The target was a fungal (leotiomyceta) protein containing the C-terminal domain of cell division control protein 73. Its binding site centred on the loop around P48 and T49, and extended to helical T39 and the stretch from W150 to S166.

Target sequence: MSKPLSSTVSSKRSDPIILLSPSASSLLRMSNIKTFLDTGLFVPPDHPTLSTQTTANLLHITRTMPSLGEKPFRFILVDSPEHFKPDYWSRVVAVFTTGQIWQFRGYKWREPQELFGHVLGVYVGEKGLPIPTEVKGWGSGVKSFAVERWDERAHGTNVEQETRMSRRWRDREIVEEVWRSIEGYMRGRGEWKR

The binder was a nanobody, numbered sequentially here rather than by an antibody scheme.

Starting sequence: QVQLQESGGGLVQAGGSLRLSCAASGITISKAANAWYRQTPGKQRERIAIINSGGKTEYVDSVKGRFTISRDDAKNTMYLQMNSLIPEDTAVYYCNLIRIEPGELNYFWGRGTQVTVSS

Predicted starting complex, target first:
């Protein structure tokens, strides 16, 4: 009997994809997403300290998912499906959204409620602000998170250089919750392995 | 121990030029955002120029076109070239490094150097 797949030696060949919101109003864009997800720090997307991936067409993050094995995954991050090959949608493990309907026009599932029945939705807002009504209306397929408001003055004139840390220690907690949600989605699909 | 040392300040006539230098030790400047701030009496410190780890620069409008931030990664030294100086540029100038780390945004400051622009 034929093996149904191309030969993948030690793991699935296809890297998982995280699809970011294309909205300029998003707190998380290509410019800051790697710092957020990989380094564990929220820095506003237009902040001058960011090492901008100016082409912003593709980024990678390597991360181990303990419930899926010891071999790390190489996540591909993009903010548009414009260049997706047909099979890429099966690789999308998270879609970030700001709640704007126009985001979904070019997606395989153009209705958000249908999309989020197939793919994990992620909304990240600012603590203390309401979750958009649209996001709430899309149901449990979208998980919502909140980061502390950015305060530029909180990083001022510290005299104790190596011991003066960012006031953003809670960012890592939120980032880990986001990763935990992604890992849970991937585990529930049953098709991801180390 | 991170240390930043500014040099190149002093007195200059309006229209003149100065080049400030900031030598860093205990930190690799190519892995940080590099910035110059200035402070005039009675005002808070203002970031006037920044070059991020990827080489992108930004300036405040009041110095745009006149000041240029740069760095020499091999010498672990950043610079501020200041041209067409005006009396309003009189201030203490500080170099600053901003390092993004897991869960932390760390600021490191130099001690400052005085620039005085006479009319």
């Amino acid at each position: 009997m034929s093996k149904p797949l191309s030969s993948t030696v030690s793991s699935k060949r296809s890297d998982p994809i995280i699809l970011l919101s294309p909205s300029a109003s998003s707190l998380l864009r290509m410019s800051n997403i790697k710092t957020f997800l990989d380094t564990g720090l929220f820095v506003p997307p237009d902040h001058p300290t960011l090492s901008t991936q100016t082409t912003a067409n593709l980024l990678h993050i390597t991360r181990t998912m303990p419930s899926l094995g010891e071999k790390p995954f190489r996540f591909i991050l993009v903010d548009s499906p414009e260049h997706f090959k047909p099979d890429y949608w099966s690789r999308v493990v998270a879609v970030f959204t700001t709640g704007q309907i126009w985001q979904f026009r070019g997606y395989k599932w153009r209705e958000p409620q249908e999309l989020f029945g197939h793919v994990l939705g992620v909304y990240v807002g600012e603590k203390g602000l309401p979750i958009p009504t649209e996001v709430k209306g899309w149901g449990s397929g979208v998980k919502s998170f909140a980061v502390e408001r950015w305060d530029e003055r909180a990083h001022g004139t510290n005299v104790e250089q190596e011991t003066r840390m960012s006031r953003r220690w809670r960012d890592r907690e939120i980032v880990e919750e986001v990763w935990r949600s992604i890992e849970g989605y991937m585990r529930g699909r049953g098709e991801w392995k180390r | 121990q991170v240390q930043l040392q500014e040099s190149g300040g002093g007195l200059v006539q309006a229209g003149g030029s100065l080049r400030l230098s900031c030598a860093a030790s205990g930190i690799t400047i190519s892995k940080a955002a590099n910035a110059w701030y200035r402070q005039t009496p009675g005002k808070q410190r203002e970031r006037i120029a920044i070059i991020n780890s990827g080489g992108k620069t930004e300036y405040v409008d009041s110095v745009k076109g006149r000041f240029t931030i740069s760095r020499d990664d091999a010498k672990n030294t950043m610079y501020l070239q200041m041209n067409s100086l005006i009396p309003e540029d009189t201030a203490v100038y500080y170099c600053n490094l901003i390092r993004i780390e897991p869960g932390e945004l760390n600021y490191f400051w130099g001690r400052g150097t005085q620039v005085t622009v006479s009319s």

At the outset, the binder's CDR1 and CDR2 met the target's P48 loop, CDR3 reached across the site, and framework residues touched target E152, G156 and T157. All structures and binding changes described here were computed, and none was measured.

## Trial 1: positions 54 and 108

The binder was mutated G to L at position 54, in CDR2, and F to Y at position 108, in CDR3. G54 had grazed target S51, while F108 had no stable contact. The pair is worth a look because it impaired predicted binding. The variant could not be placed reliably on the target, so contacts offered no explanation.

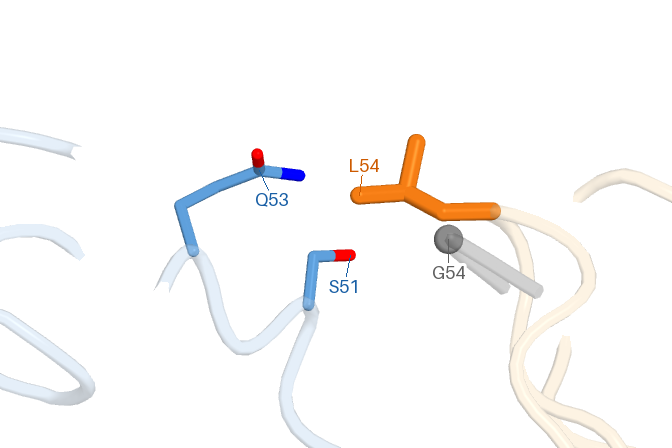
G to L at position 54 near target S51 and Q53, with the old side chain gray, the new one orange and target residues blue. In every panel, a dashed line is a polar contact in that particular model; a bond that most other predictions lack is treated as absent in the text.

## Trial 2: positions 58 and 107

Next came E to S at position 58, in CDR2, and Y to N at position 107, in CDR3. E58 had brushed target P48, and Y107 had rested against target H155. These mutations weakened modelled binding. No dependable pose emerged, though losing the aromatic contact may have mattered.

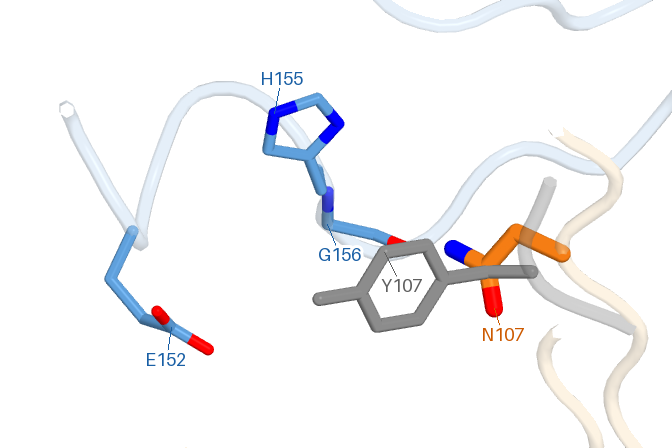
Y to N at position 107, with target E152, H155 and G156.

## Trial 3: positions 98 and 103

CDR3 received I to D at position 98 and G to Y at position 103. I98 had packed against target T49, while G103 had skimmed target T39, S166 and their neighbours. In this variant, the predicted interaction was weakened. Its placement was uncertain, but a charge at a packing site or bulk in a tight space could have been costly.

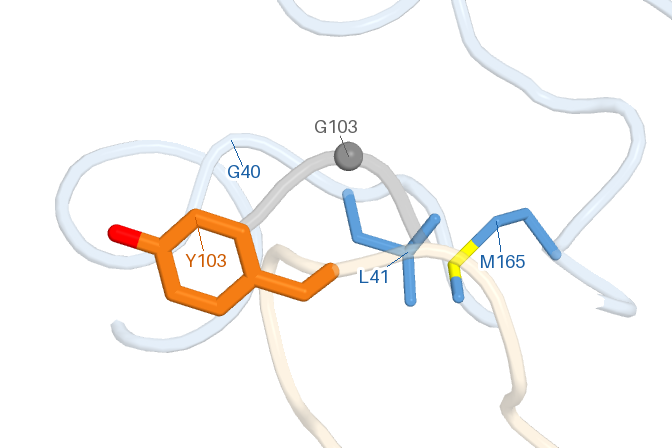
G to Y at position 103, with target G40, L41 and M165.

## Trial 4: positions 99 and 107

This trial combined R to V at position 99 with Y to S at position 107. Of these CDR3 residues, only Y107 had a steady partner, target H155. Relative to the best design so far, the variant was a poorer predicted binder. Its geometry was unresolved, though serine seemed unlikely to replace the ring's packing.

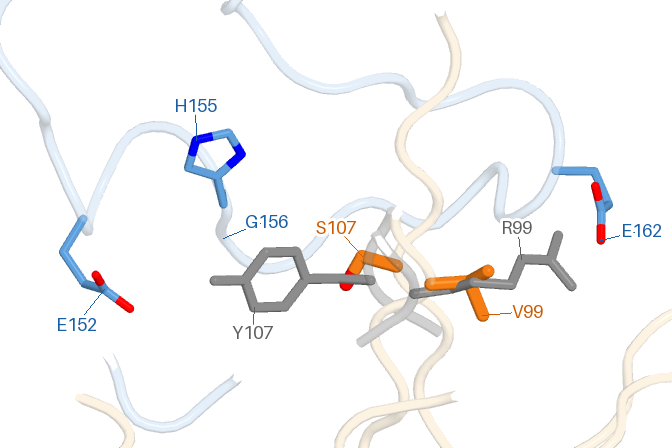
R to V at position 99 and Y to S at position 107, with target E152, H155 and E162.

## Trial 5: positions 33 and 104

A to N at position 33, in CDR1, accompanied E to I at position 104, in CDR3. A33 had touched target T49, and E104 had lain against target M165 and S166. The computed effect was unfavorable. Without a trustworthy pose, the cause stayed unclear.

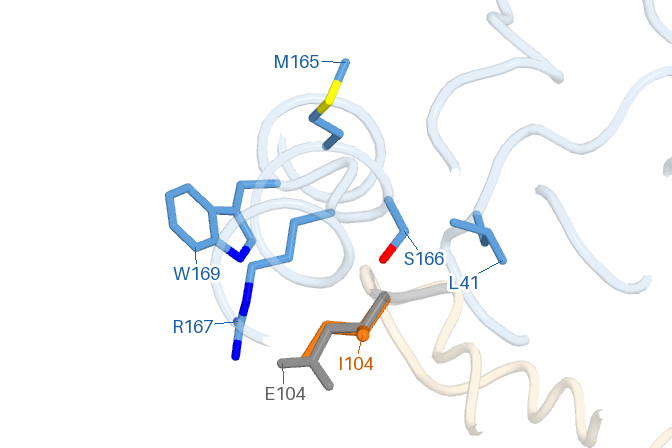
E to I at position 104, with target M165 and S166.

## Trial 6: positions 52 and 99

The mutations were N to D at position 52, in CDR2, and R to N at position 99. N52 had contacted target T49 and L50, hydrogen-bonding to the L50 backbone, while R99 had no steady partner. With both adopted, the target was expected to be held more weakly. No reliable pose showed why, although aspartate lacks asparagine's side-chain hydrogen-bond donor.

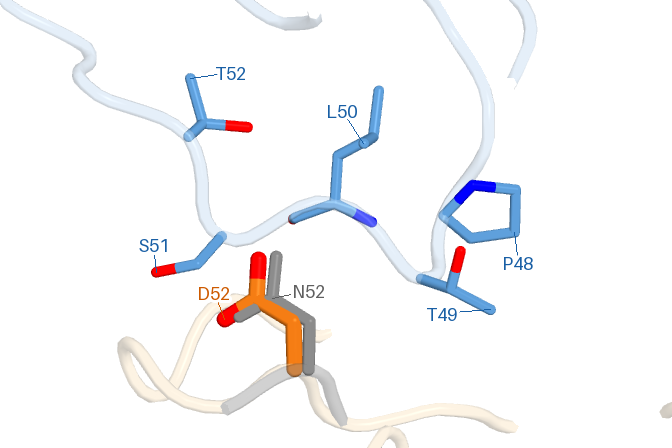
N to D at position 52, with target P48 through T52.

## Trial 7: positions 101 and 102

CDR3 was mutated E to P at position 101 and P to N at position 102. E101 had grazed target T39 and L41, and P102 had sat against T39. The shifted proline deserves attention because the pair impaired predicted binding. The pose was uncertain, but moving a rigid residue may have reshaped the loop.

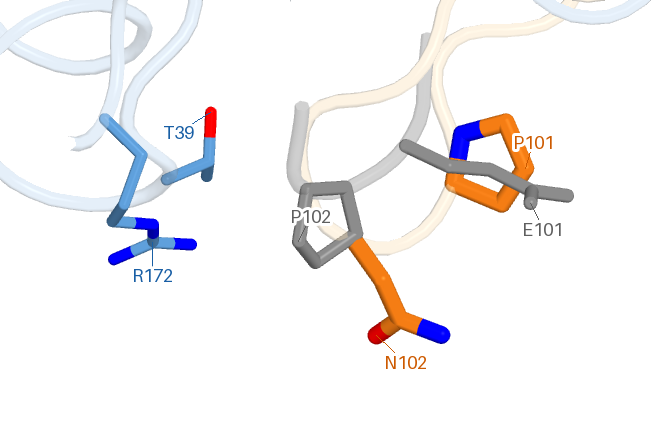
E to P at position 101 and P to N at position 102, with target T39 and R172.

## Trial 8: positions 102 and 104

P to Y at position 102 came with E to N at position 104. The proline had met target T39, and the glutamate target M165 and S166. These CDR3 mutations weakened computed binding and left no dependable contacts to interpret. The starting sequence remained the best design so far.

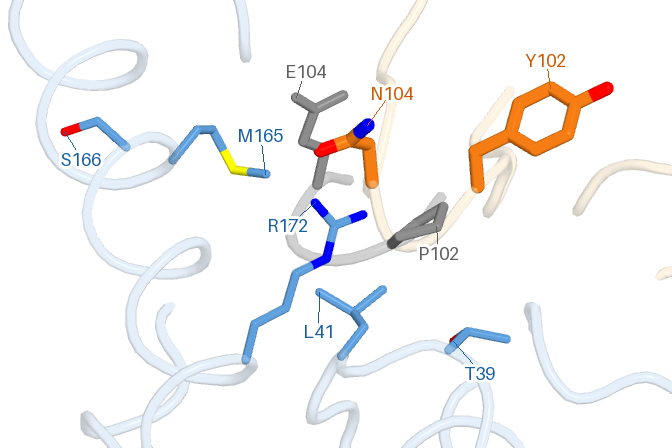
P to Y at position 102 and E to N at position 104, with target T39, M165 and S166.

## Trial 9: positions 53 and 54

CDR2 received S to V at position 53 and G to L at position 54. Both old residues had only brushed target S51. In this variant, the predicted interaction was strengthened, and both mutations were carried forward.

V53 packed against target T49 and S51 and formed a backbone-to-backbone hydrogen bond with P48, while L54 met target S51 and Q53. The larger nonpolar side chains probably covered this loop better, outweighing hydrogen bonds lost to target L50 and S166. L54 had also appeared in trial 1, so its accompanying mutation evidently mattered.

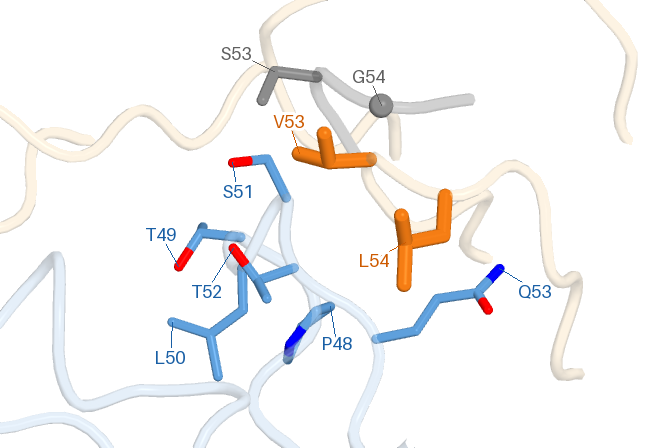
S to V at position 53 and G to L at position 54, with target P48 through Q53.

## Trial 10: positions 54 and 108

L to D at position 54 was paired with F to Y at position 108. L54 had leaned on target S51 and Q53, whereas F108 lacked a stable partner. Relative to the best design so far, the pair made a better predicted binder and was kept.

D54 retained that packing and added hydrogen bonds to target S51 and T52, including the T52 backbone. Y108 made no steady contact. A carboxylate plausibly suited these hydroxyl-bearing residues, though its effect was not isolated.

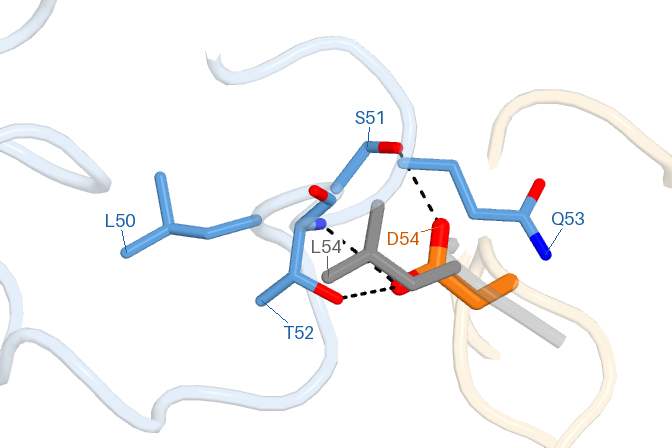
L to D at position 54, with target S51, T52 and Q53.

## Trial 11: positions 54 and 100

The binder was mutated D to L at position 54 and I to L at position 100, in CDR3. D54 had hydrogen-bonded to target S51 and T52, and I100 had touched target T35, T49 and L50. The computed effect was strongly favorable, and both mutations were retained.

L54 touched target S51 without those bonds, and L100 kept target T35 and T49. Binder P102 gained packing against target T39, and G103 changed how it hydrogen-bonded there. Leucine's different branching may have seated CDR3 better, but the contacts did not explain so large a gain.

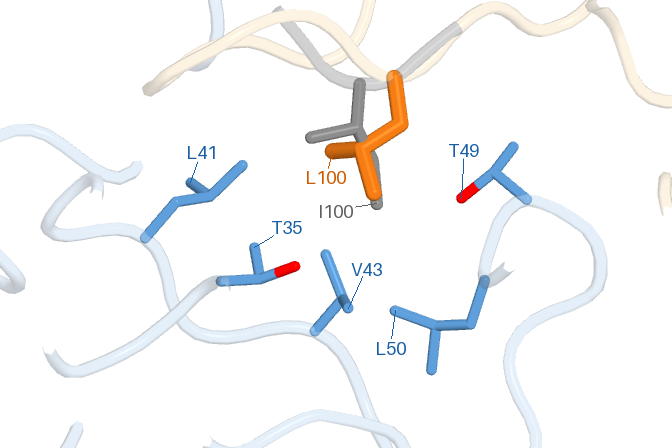
I to L at position 100, with target T35, T49 and L50.

## Trial 12: positions 107 and 108

CDR3 received Y to H at position 107 and Y to L at position 108. By now Y107 touched target H155 and hydrogen-bonded to E152, while Y108 reached target T163. With these mutations, the target was predicted to be held more weakly.

H107 kept the E152 bond but not the H155 packing, L108 had no steady partner, and binder W109 lost target G156. Smaller side chains probably covered this region less well.

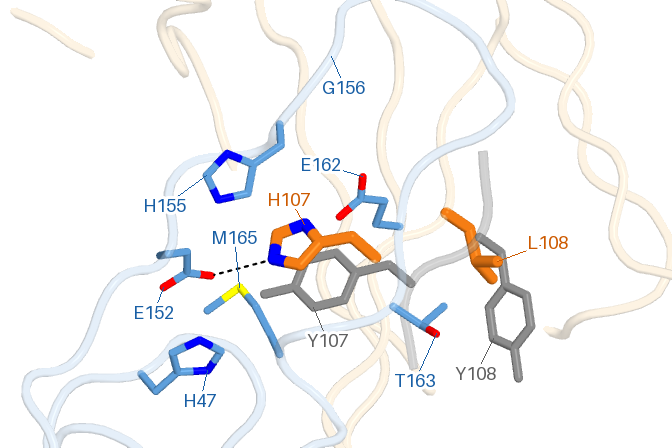
Y to H at position 107 and Y to L at position 108, with target E152, H155 and T163.

## Trial 13: positions 52 and 99

N to G at position 52 accompanied R to L at position 99. N52 had rested on target P48, and R99 had grazed target T49. The pair merits a look because it improved predicted binding, giving a new best design so far.

G52 only brushed P48, and L99 made no stable contact. Binder A33 gained packing against T49, although other contacts disappeared, including Y107's bond to target E152. The benefit may have come indirectly, through loop shape.

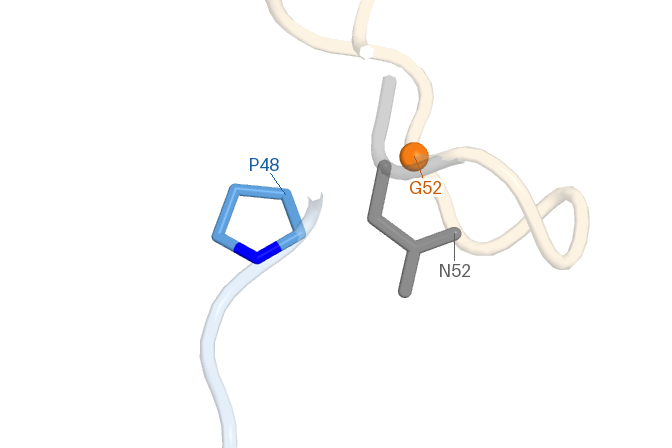
N to G at position 52, with target P48.

## Trial 14: positions 52 and 103

The mutations were G to I at position 52 and G to H at position 103. G52 had skimmed target P48, and the G103 backbone had hydrogen-bonded to target T39. Together, these glycine replacements weakened modelled binding.

I52 packed against P48, and H103 touched T39 and bonded to its backbone. However, binder A33 lost target T49 and L105 lost target V43, suggesting that added bulk disturbed neighbouring packing.

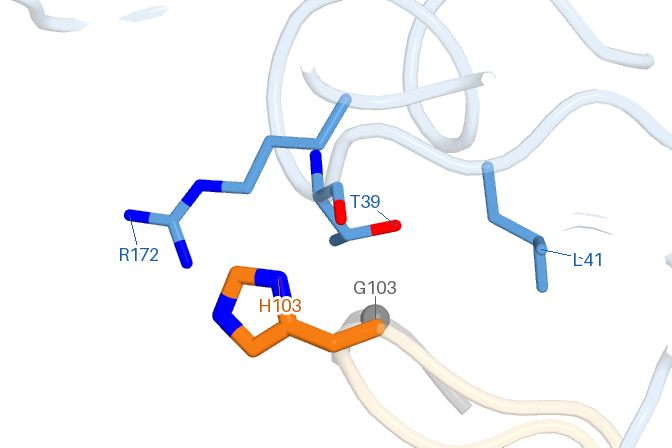
G to H at position 103, with target T39, L41 and R172.

## Trial 15: positions 98 and 103

I to S at position 98 came with G to W at position 103. The isoleucine had pressed against target T49, and the glycine had bonded to target T39. In this variant, the predicted interaction was greatly weakened.

S98 scarcely reached T49. W103 lay against target T39 and R172 without the hydrogen bond, and binder L105 lost target V43 and H47. Lost nonpolar packing and a displaced CDR3 may both have contributed.

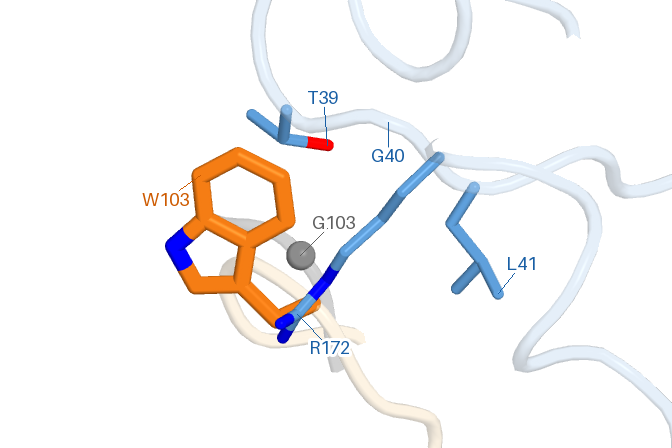
G to W at position 103, with target T39 and R172.

## Trial 16: positions 53 and 54

CDR2 was mutated V to S at position 53 and L to G at position 54. V53 had covered target T49 and S51, and L54 target S51 and Q53. Relative to the best design so far, this reversion made a poorer predicted binder.

The backbone bond to target P48 survived, and new hydrogen bonds reached T49 and Q53. Yet both positions lost their packing, and binder L105 lost target V43. Extra polar contacts apparently could not compensate.

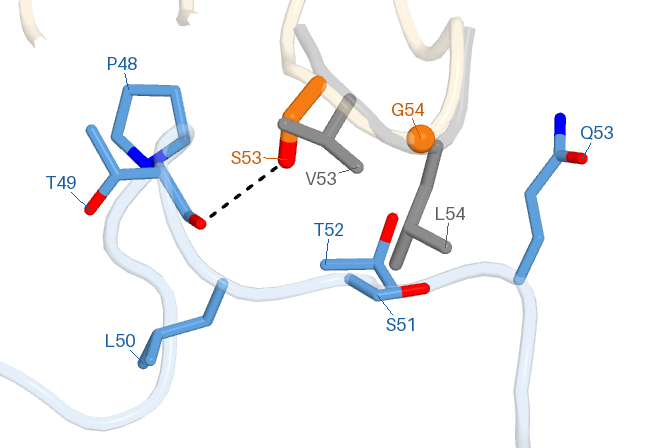
V to S at position 53 and L to G at position 54, with target P48 through Q53.

## The design and its lessons

The best design overall came from trial 13 and was predicted to bind far better than the start. Its new residues were G52, V53, L54, L99, L100 and Y108.

Final sequence: QVQLQESGGGLVQAGGSLRLSCAASGITISKAANAWYRQTPGKQRERIAIIGVLGKTEYVDSVKGRFTISRDDAKNTMYLQMNSLIPEDTAVYYCNLILLEPGELNYYWGRGTQVTVSS

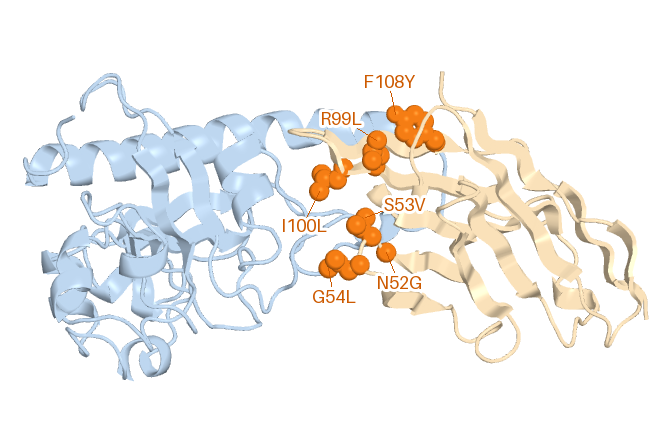
The final complex, with the target pale blue, the binder pale orange and side chains differing from the start as orange spheres.

The predictions favored nonpolar packing around target P48 and T49, supplied by binder A33, I50, V53, I98, L100 and L105. L100 also reached target T35, and L105 reached target V43, H47 and W150. Binder P102 and the G103 backbone held target T39, while framework Y37 met target H155 and G156. Beside V53, position 54 accommodated leucine or aspartate, with leucine in the best design.

The predictions also favored glycine at binder positions 52 and 103 and tyrosine at 107. They argued against bulk at 103, polar residues at 98, replacing P102 or E104, and shrinking Y107. Because mutations always came in pairs, these single-position preferences remained inferences.